# Reading the interface of a minibinder for an MpsC domain

The target is the Na+-translocating membrane potential-generating system MpsC domain-containing protein from Bacillales.

Target sequence: MAKNLEHQFSMLVREIRKEYVGNGPKEITTKFIGSWAVSEMRGNLTNVEKFMITSAQGEDMVHETRTRFVKEIYKKPEVQLKFENLMDARVIRLFSDINIKEDIAMTVFVFDRPIEGKQGKQL

Starting binder sequence: GKSKEEKEFLEGLEDESPESKEPPKKFLIKIAIEGVKNDDNISEIKYFIYQIIYILERLLGLDDDEVEELLEKLDELDSKEEYEEFLKELKQ

In silico complex, binder last:
Amino acid sequence: MAKNLEHQFSMLVREIRKEYVGNGPKEITTKFIGSWAVSEMRGNLTNVEKFMITSAQGEDMVHETRTRFVKEIYKKPEVQLKFENLMDARVIRLFSDINIKEDIAMTVFVFDRPIEGKQGKQL
Amino acid sequence: GKSKEEKEFLEGLEDESPESKEPPKKFLIKIAIEGVKNDDNISEIKYFIYQIIYILERLLGLDDDEVEELLEKLDELDSKEEYEEFLKELKQ
Repeated sequence: MAKNLEHQFSMLVREIRKEYVGNGPKEITTKFIGSWAVSEMRGNLTNVEKFMITSAQGEDMVHETRTRFVKEIYKKPEVQLKFENLMDARVIRLFSDINIKEDIAMTVFVFDRPIEGKQGKQL
Repeated sequence: GKSKEEKEFLEGLEDESPESKEPPKKFLIKIAIEGVKNDDNISEIKYFIYQIIYILERLLGLDDDEVEELLEKLDELDSKEEYEEFLKELKQ
């Protein structure tokens, strides 16, 4: 049976977030659509961030820095290698945003080839 | 106590005067130090300081070497007290 690659993708995203953010999202799901891996994450905010968002200025700062930090994480060669090894494809573009009030983040990984329906690793 | 200081802080935000050349950095660090007191997770605090460094890079025009030096110093720290001290040093 082919591996559940969408689940493995979610696990990798959570691992990376935990390594670089200090925690992973409480919930994550991933769907492959064409060349896109769409990860939806809930429960992302840390306690210090929850303090910061009690003001509009802090909310803007958390939004800006999370979006930027996520993009910087996924540009790291060692991180790209992990995704490339899992997917047998390169990430060529990334979109990421967070809805602070609902604490829901969305990241779209755009691959250099179609991945929808892709099975686990093969030679 | 804290109620009085918190009130003064909130009034500064409501004053809508973020454009003073020096206060934006000091307000940011002041808020950051207070925020860290509300989190006991060391890894989350370290990540938060990375976020603060990114904001400071934009506000102060830090170059890549300055940012790298700050990040390397941060990576050597491993306690809440050290992280709080790091933020205090950034304040001035």

All structures and outcomes here come from computational prediction rather than measurement, and real binding may differ.

## The binder's helix 4

What does L71E do in the binder's fourth helix?

Prediction: The mutant outperforms the starting design in silico by a wide margin and becomes the best design so far. Neither leucine nor glutamate keeps in contact with the target here, so the effect is presumably indirect. Elsewhere, binder N41 gains a hydrogen bond to the backbone of target G22, and binder E44 and Y47 settle against target G22 and T46, respectively. Binder D39 loses its packing against target V48, binder S43 leaves target G22, and binder E44 gives up a hydrogen bond to target N23. These exchanges do not clearly explain the gain.

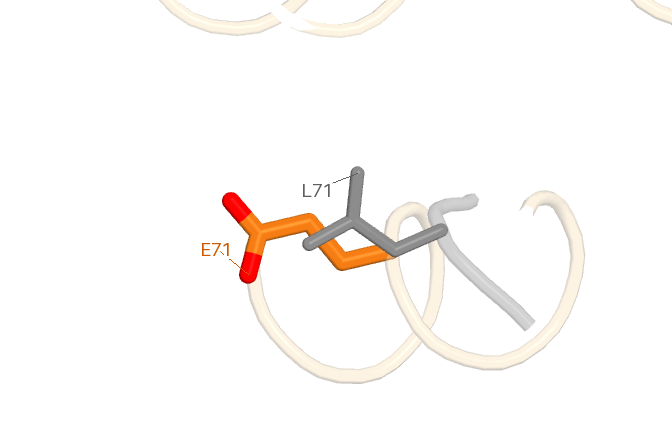
L71E, with no target residue near enough to draw; close-ups show the old side chain in gray, the new one in orange and target residues in blue. Here and below, any dashes link polar atoms that lie close in one sampled model; the discussion ignores those that don't recur across predictions.

## The middle of helix 3

With L71E carried forward, how does Y54H fare in the binder's third helix?

Prediction: It brings a large predicted loss. Binder Y54 lies against target T65, R68 and F69, whereas the histidine mutant cannot be placed reliably on the target. Histidine's smaller, more polar ring probably covers this patch less well.

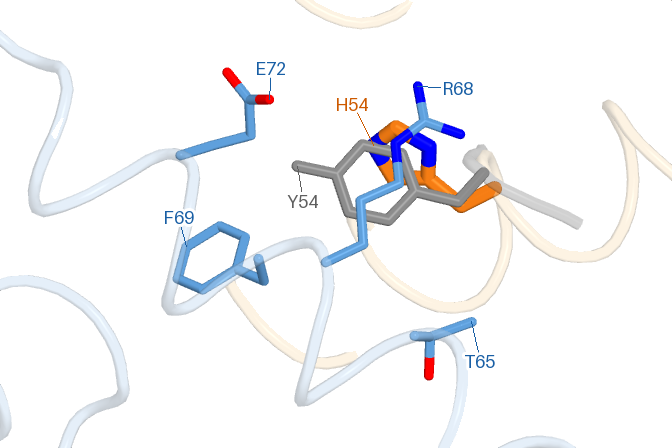
Y54H overlaid on the earlier design's pose, with target T65, R68, F69 and E72.

What happens with Y54N, which puts a short amide at the same position?

Prediction: The mutant falls far below the best design so far in silico. Asparagine has no ring to lay against target F69 or the long side chain of target R68, which may be why no dependable binding arrangement emerges.

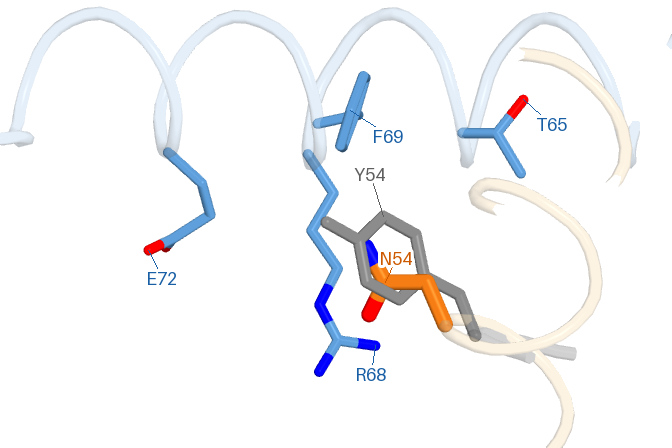
Y54N beside target T65, R68, F69 and E72.

One helical turn earlier, what is the effect of Q51F?

Prediction: The result is a steep predicted loss. Binder Q51 hydrogen-bonds to target E49 and T65 and also rests against that threonine. Phenylalanine adds bulk and cannot make those bonds, a likely reason that the mutant's position on the target is uncertain.

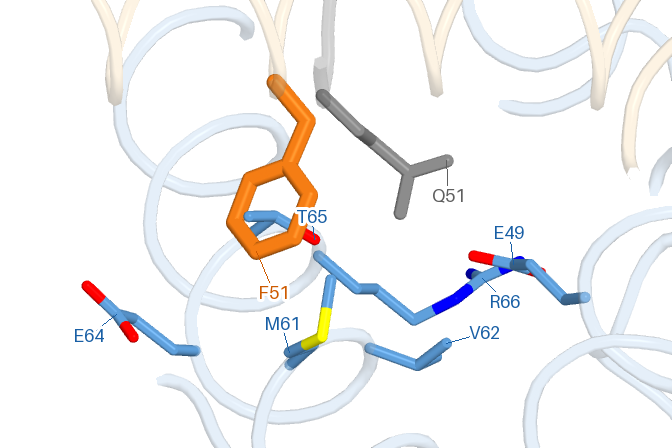
Q51F overlaid on the earlier design's pose, near target E49, V62, T65 and R66.

How does the binder respond to E57D, which keeps the charge on a shorter side chain?

Prediction: It underperforms heavily in silico. Binder E57 forms a salt bridge with target R68, but aspartate, shorter by one methylene group, makes no lasting contact with the target. Binder N41 also loses its bond to the backbone of target G22, and binder Y47 its bond to target E49. New packing, including binder F27 against target Q57, does not compensate. The salt bridge seems to depend on reach as well as charge.

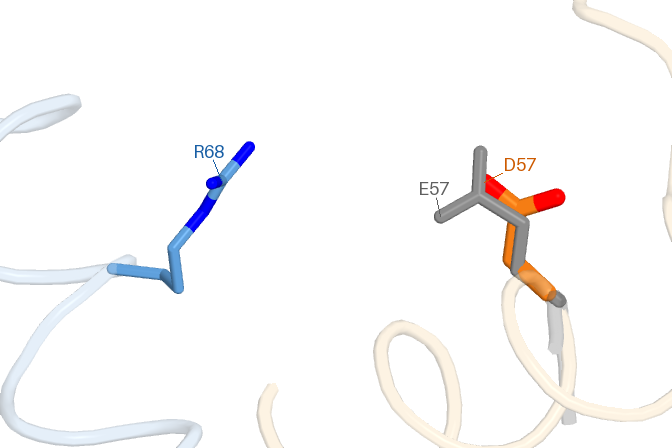
E57D beside target R68.

What follows when Q51A trims the glutamine to a methyl group?

Prediction: A large predicted loss follows. Alanine still touches target T65, but the hydrogen bonds to target E49 and T65 are gone, and binder Y47 no longer lies against target T46 and E49. Since this small residue fares badly too, bulk alone is unlikely to explain the phenylalanine result.

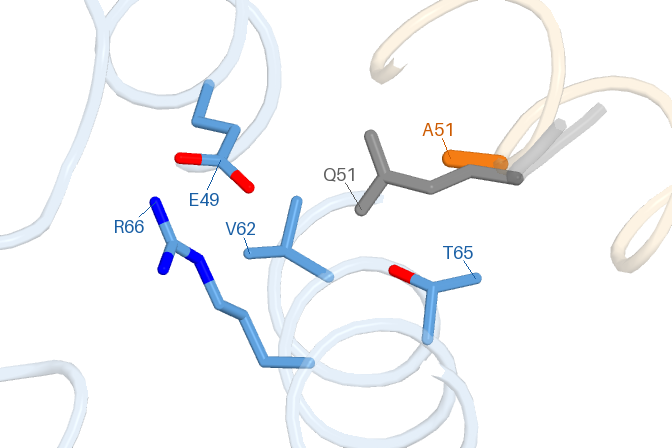
Q51A among target E49, V62, T65 and R66.

And Q51N, which keeps the amide group?

Prediction: This mutant also underperforms by a wide margin in silico. Asparagine stays against target T65 but makes neither of the glutamine's hydrogen bonds. Binder Y47 and N41 also lose their bonds to target E49 and G22, respectively, although binder E44 regains its bond to target N23. The amide apparently needs glutamine's length to reach its partners.

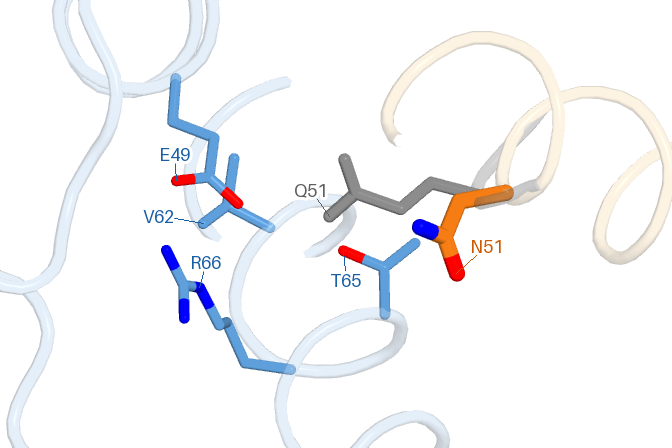
Q51N among target E49, V62, T65 and R66.

## Helix 3 and the loop before it

What does D39H do in the loop between the binder's second and third helices?

Prediction: It causes a large predicted loss. Binder D39 sits against target N47 and hydrogen-bonds to the backbone of target V48; with histidine, the modelled complex is no longer trustworthy. A compact carboxylate is well suited to accepting a bond from a backbone NH, and a bulkier, mostly neutral ring probably cannot reproduce that geometry.

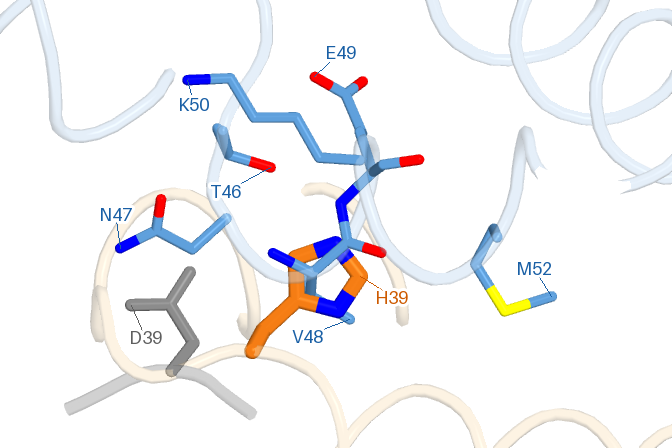
D39H overlaid on the earlier design's pose, near target T46, N47, V48 and E49.

Back on helix 3, how does the long, positive side chain of Y54R fare?

Prediction: The mutant does far worse in silico than the best design so far. Arginine forms a salt bridge with target E72 and still touches target R68, but this puts like charges close together. The tyrosine's contacts with target T65 and F69 disappear, as do those of binder Y47 with target T46 and E49. An added salt bridge seems a poor exchange for the ring's broad coverage.

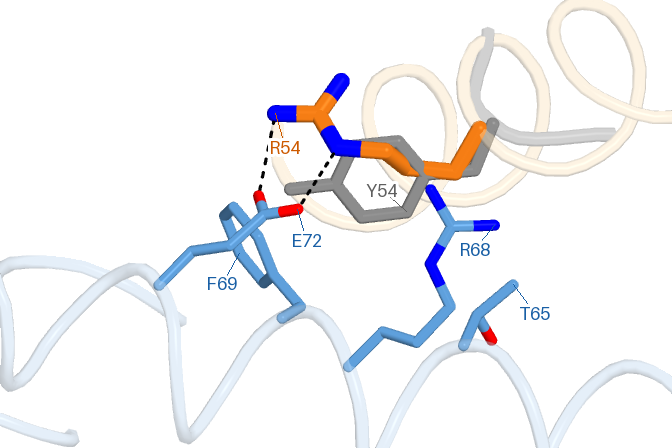
Y54R beside target T65, R68, F69 and E72.

What comes of Q51M, which offers a flexible side chain close to glutamine in size?

Prediction: The predicted loss is again large, and the binder finds no well-defined place on the target. Methionine has the length but lacks the amide that bonds to target E49 and T65. Together with alanine, asparagine and phenylalanine, it suggests that this position needs both reach and hydrogen bonding.

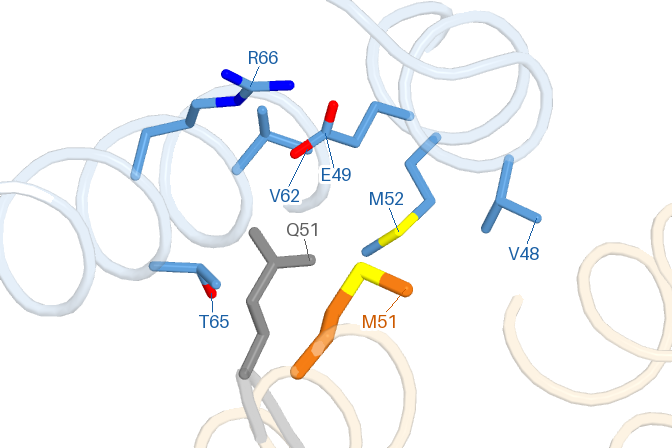
Q51M near target V48, E49, M52, T65 and R66.

What is the effect of F48D, earlier in helix 3?

Prediction: The mutant underperforms severely in silico. Binder F48 fits against the hydrophobic side chains of target V48 and M52. Aspartate hydrogen-bonds to target T46 and still touches target V48, but it leaves target M52 and brings a negative charge close to target E49. The binder moves on the target, and its D39 loses its hold on target N47 and V48. Lost hydrophobic cover and charge repulsion may both contribute.

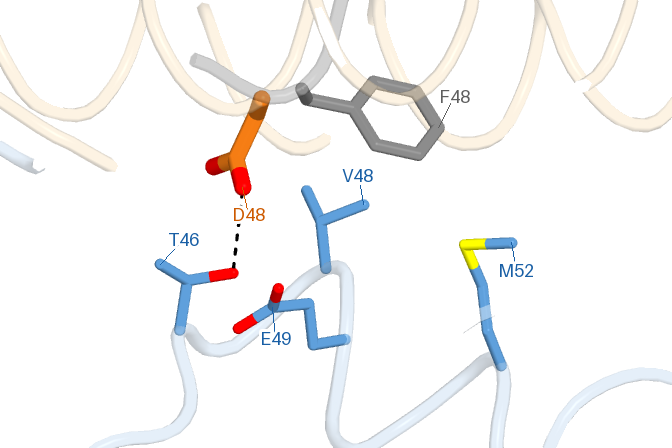
F48D among target T46, V48, E49 and M52.

How does Y54Q, with a longer amide than asparagine, compare with the tyrosine?

Prediction: It gives a large predicted loss, with no convincing placement of the binder. Like histidine, asparagine and arginine, glutamine lacks tyrosine's six-membered aromatic ring, which appears to be what suits the surface formed by target T65, R68 and F69.

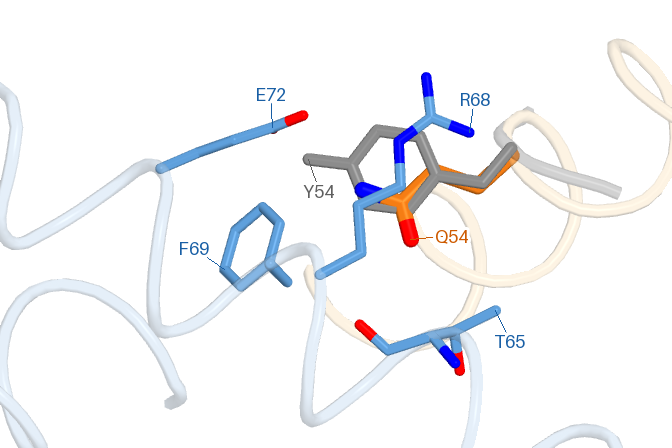
Y54Q beside target T65, R68, F69 and E72.

What happens when I55A shrinks the next residue along the helix?

Prediction: The mutant outperforms the best design so far in silico, a clear gain, and takes its place. Binder I55 touches target M61 and T65, while alanine touches only M61. Binder D39 also recovers its packing against target V48. The branched isoleucine may crowd this spot, and alanine's preference for helices could help too, though the contacts establish neither explanation.

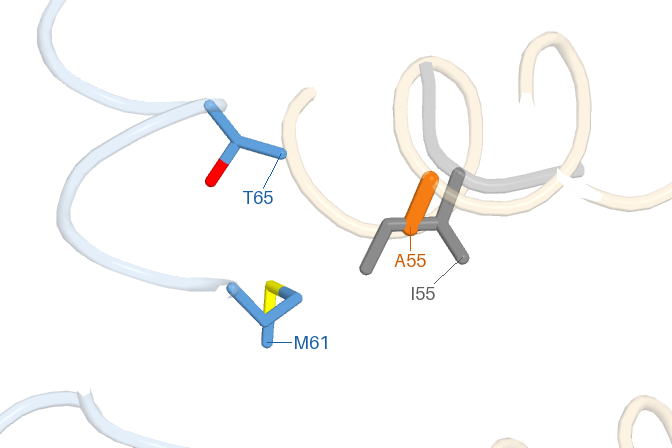
I55A beside target M61 and T65.

With L71E and I55A both carried forward, what does F48I do?

Prediction: It produces a large predicted loss. Phenylalanine's contacts with target V48 and M52 give way to a complex too uncertain to interpret. Isoleucine is nonpolar, so hydrophobicity alone does not seem sufficient. Both it and aspartate probably lack the reach and flat surface of the ring.

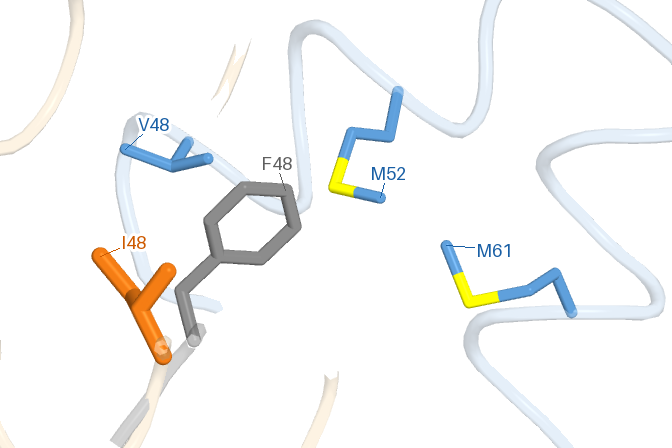
F48I near target V48, M52 and M61.

How does Q51F fare now that the binder has alanine at position 55?

Prediction: Once more it underperforms badly in silico. The glutamine's hydrogen bonds to target E49 and T65 are impossible for phenylalanine, and the binder's placement is again unresolved. Any room freed by the nearby alanine does not appear to replace that polar chemistry.

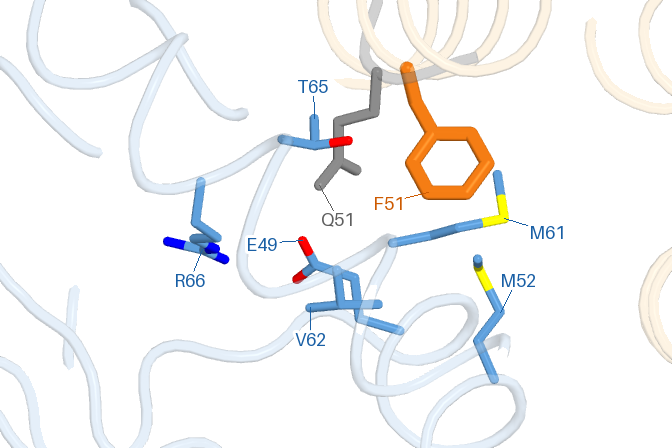
Q51F among target E49, M52, M61, V62, T65 and R66.

And Y54N, with that alanine as its immediate neighbor?

Prediction: The predicted loss is large here as well. Binder Y54 still lies against target T65, R68 and F69 in the best design so far, and asparagine again yields no reliable arrangement. The ring seems to matter with either isoleucine or alanine next to it.

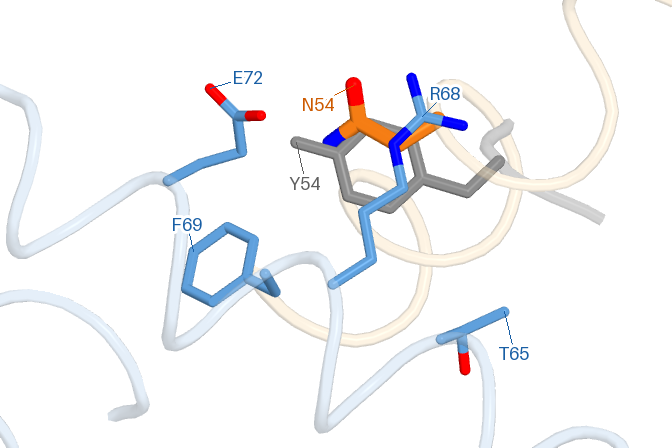
Y54N overlaid on the earlier design's pose, with target T65, R68, F69 and E72.

## The binder's helix 1

What does K7I do near the start of the binder?

Prediction: The mutant trails the best design so far by a wide margin in silico. Neither lysine nor isoleucine has a persistent contact with the target, so the interface offers no explanation. Trading a charged residue for a branched hydrophobic one might disturb the binder's own structure.

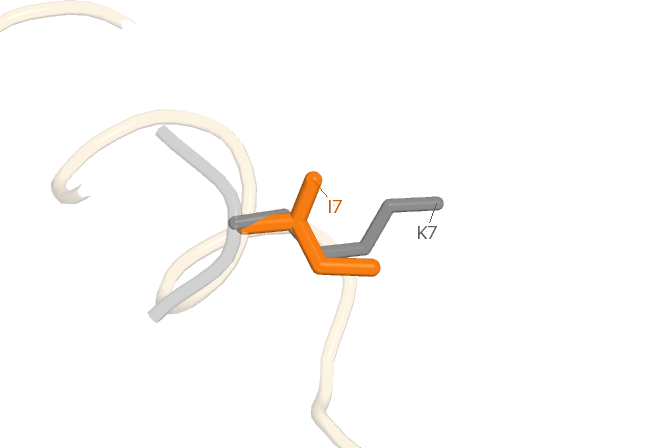
K7I, with no target residue near enough to draw.

What is the effect of F9Y, which adds a hydroxyl to the ring?

Prediction: The mutant is about level in silico, and the mutation is not kept. Binder F9 rests against target Q57 and G58, whereas tyrosine only grazes target D60 and E64. Because this change makes little difference, the contact is probably peripheral.

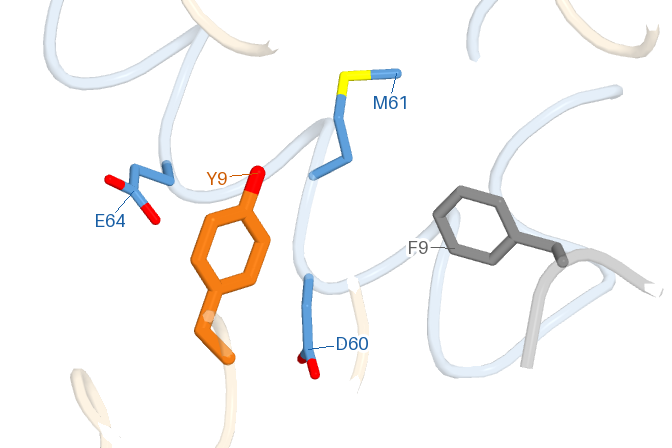
F9Y, with the earlier binder overlaid on the new pose, near target D60, M61 and E64.

What follows from E6A, which removes a negative charge from this helix?

Prediction: It gives a plain predicted loss. Neither glutamate nor alanine engages the target consistently, so the contacts leave this result unexplained.

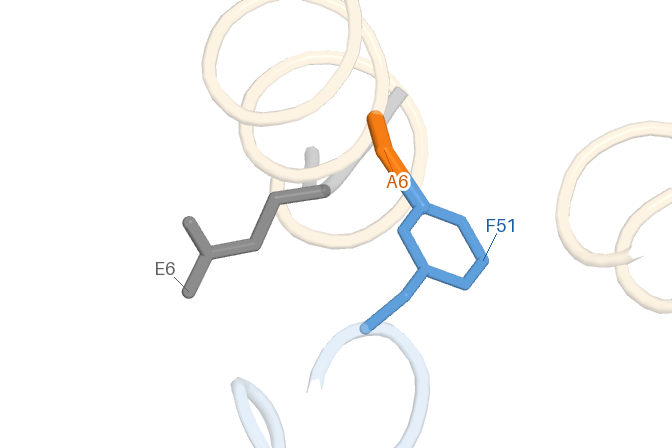
E6A, with the earlier binder overlaid on the new pose, near target F51.

## The whole interface

The best design overall carries L71E and I55A. It far outperforms the starting design in silico, and its interface is predicted with confidence.

Final binder sequence: GKSKEEKEFLEGLEDESPESKEPPKKFLIKIAIEGVKNDDNISEIKYFIYQIIYALERLLGLDDDEVEELEEKLDELDSKEEYEEFLKELKQ

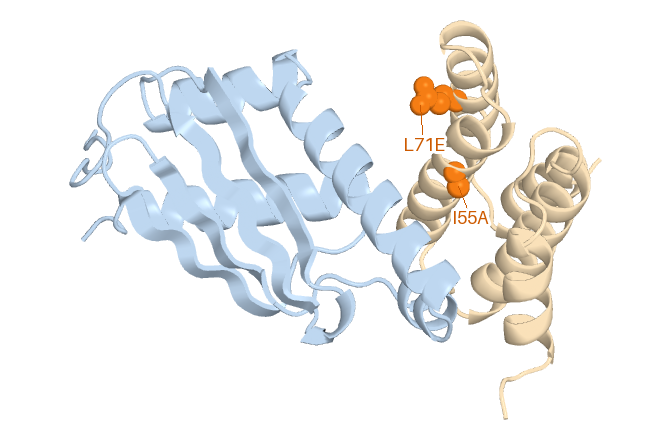
The final complex, with the target in pale blue, the binder in pale orange and the side chains changed by L71E and I55A as orange spheres.

The predictions favor an interface built on the binder's helix 3. They call for phenylalanine at binder position 48 against target V48 and M52, and tyrosine at 54 across target T65, R68 and F69. Between these rings, glutamine at 51 reaches target E49 and T65 with its hydrogen bonds. Glutamate at 57 spans the gap to target R68, and aspartate at 39, in the preceding loop, bonds to the target backbone at N47 and V48. At binder position 55, facing target M61, alanine is preferred to isoleucine.

Other modelled contacts were never tested by mutation. Binder Y47 lies against target V21, T46 and F69 and hydrogen-bonds to target E49 and R66, while binder R58 forms a salt bridge with target E64. On helix 2, binder I31 meets target M52, and binder E34 and N38 meet target F51.

The predictions argue against shortening the polar side chains at binder positions 51 and 57, making 51 nonpolar, putting histidine at 39, or replacing the rings at 48 and 54, including with charges that match nearby target E49 or R68. They also favor glutamate at binder positions 6 and 71 and lysine at 7, so a residue that does not touch the target should not be assumed free to change.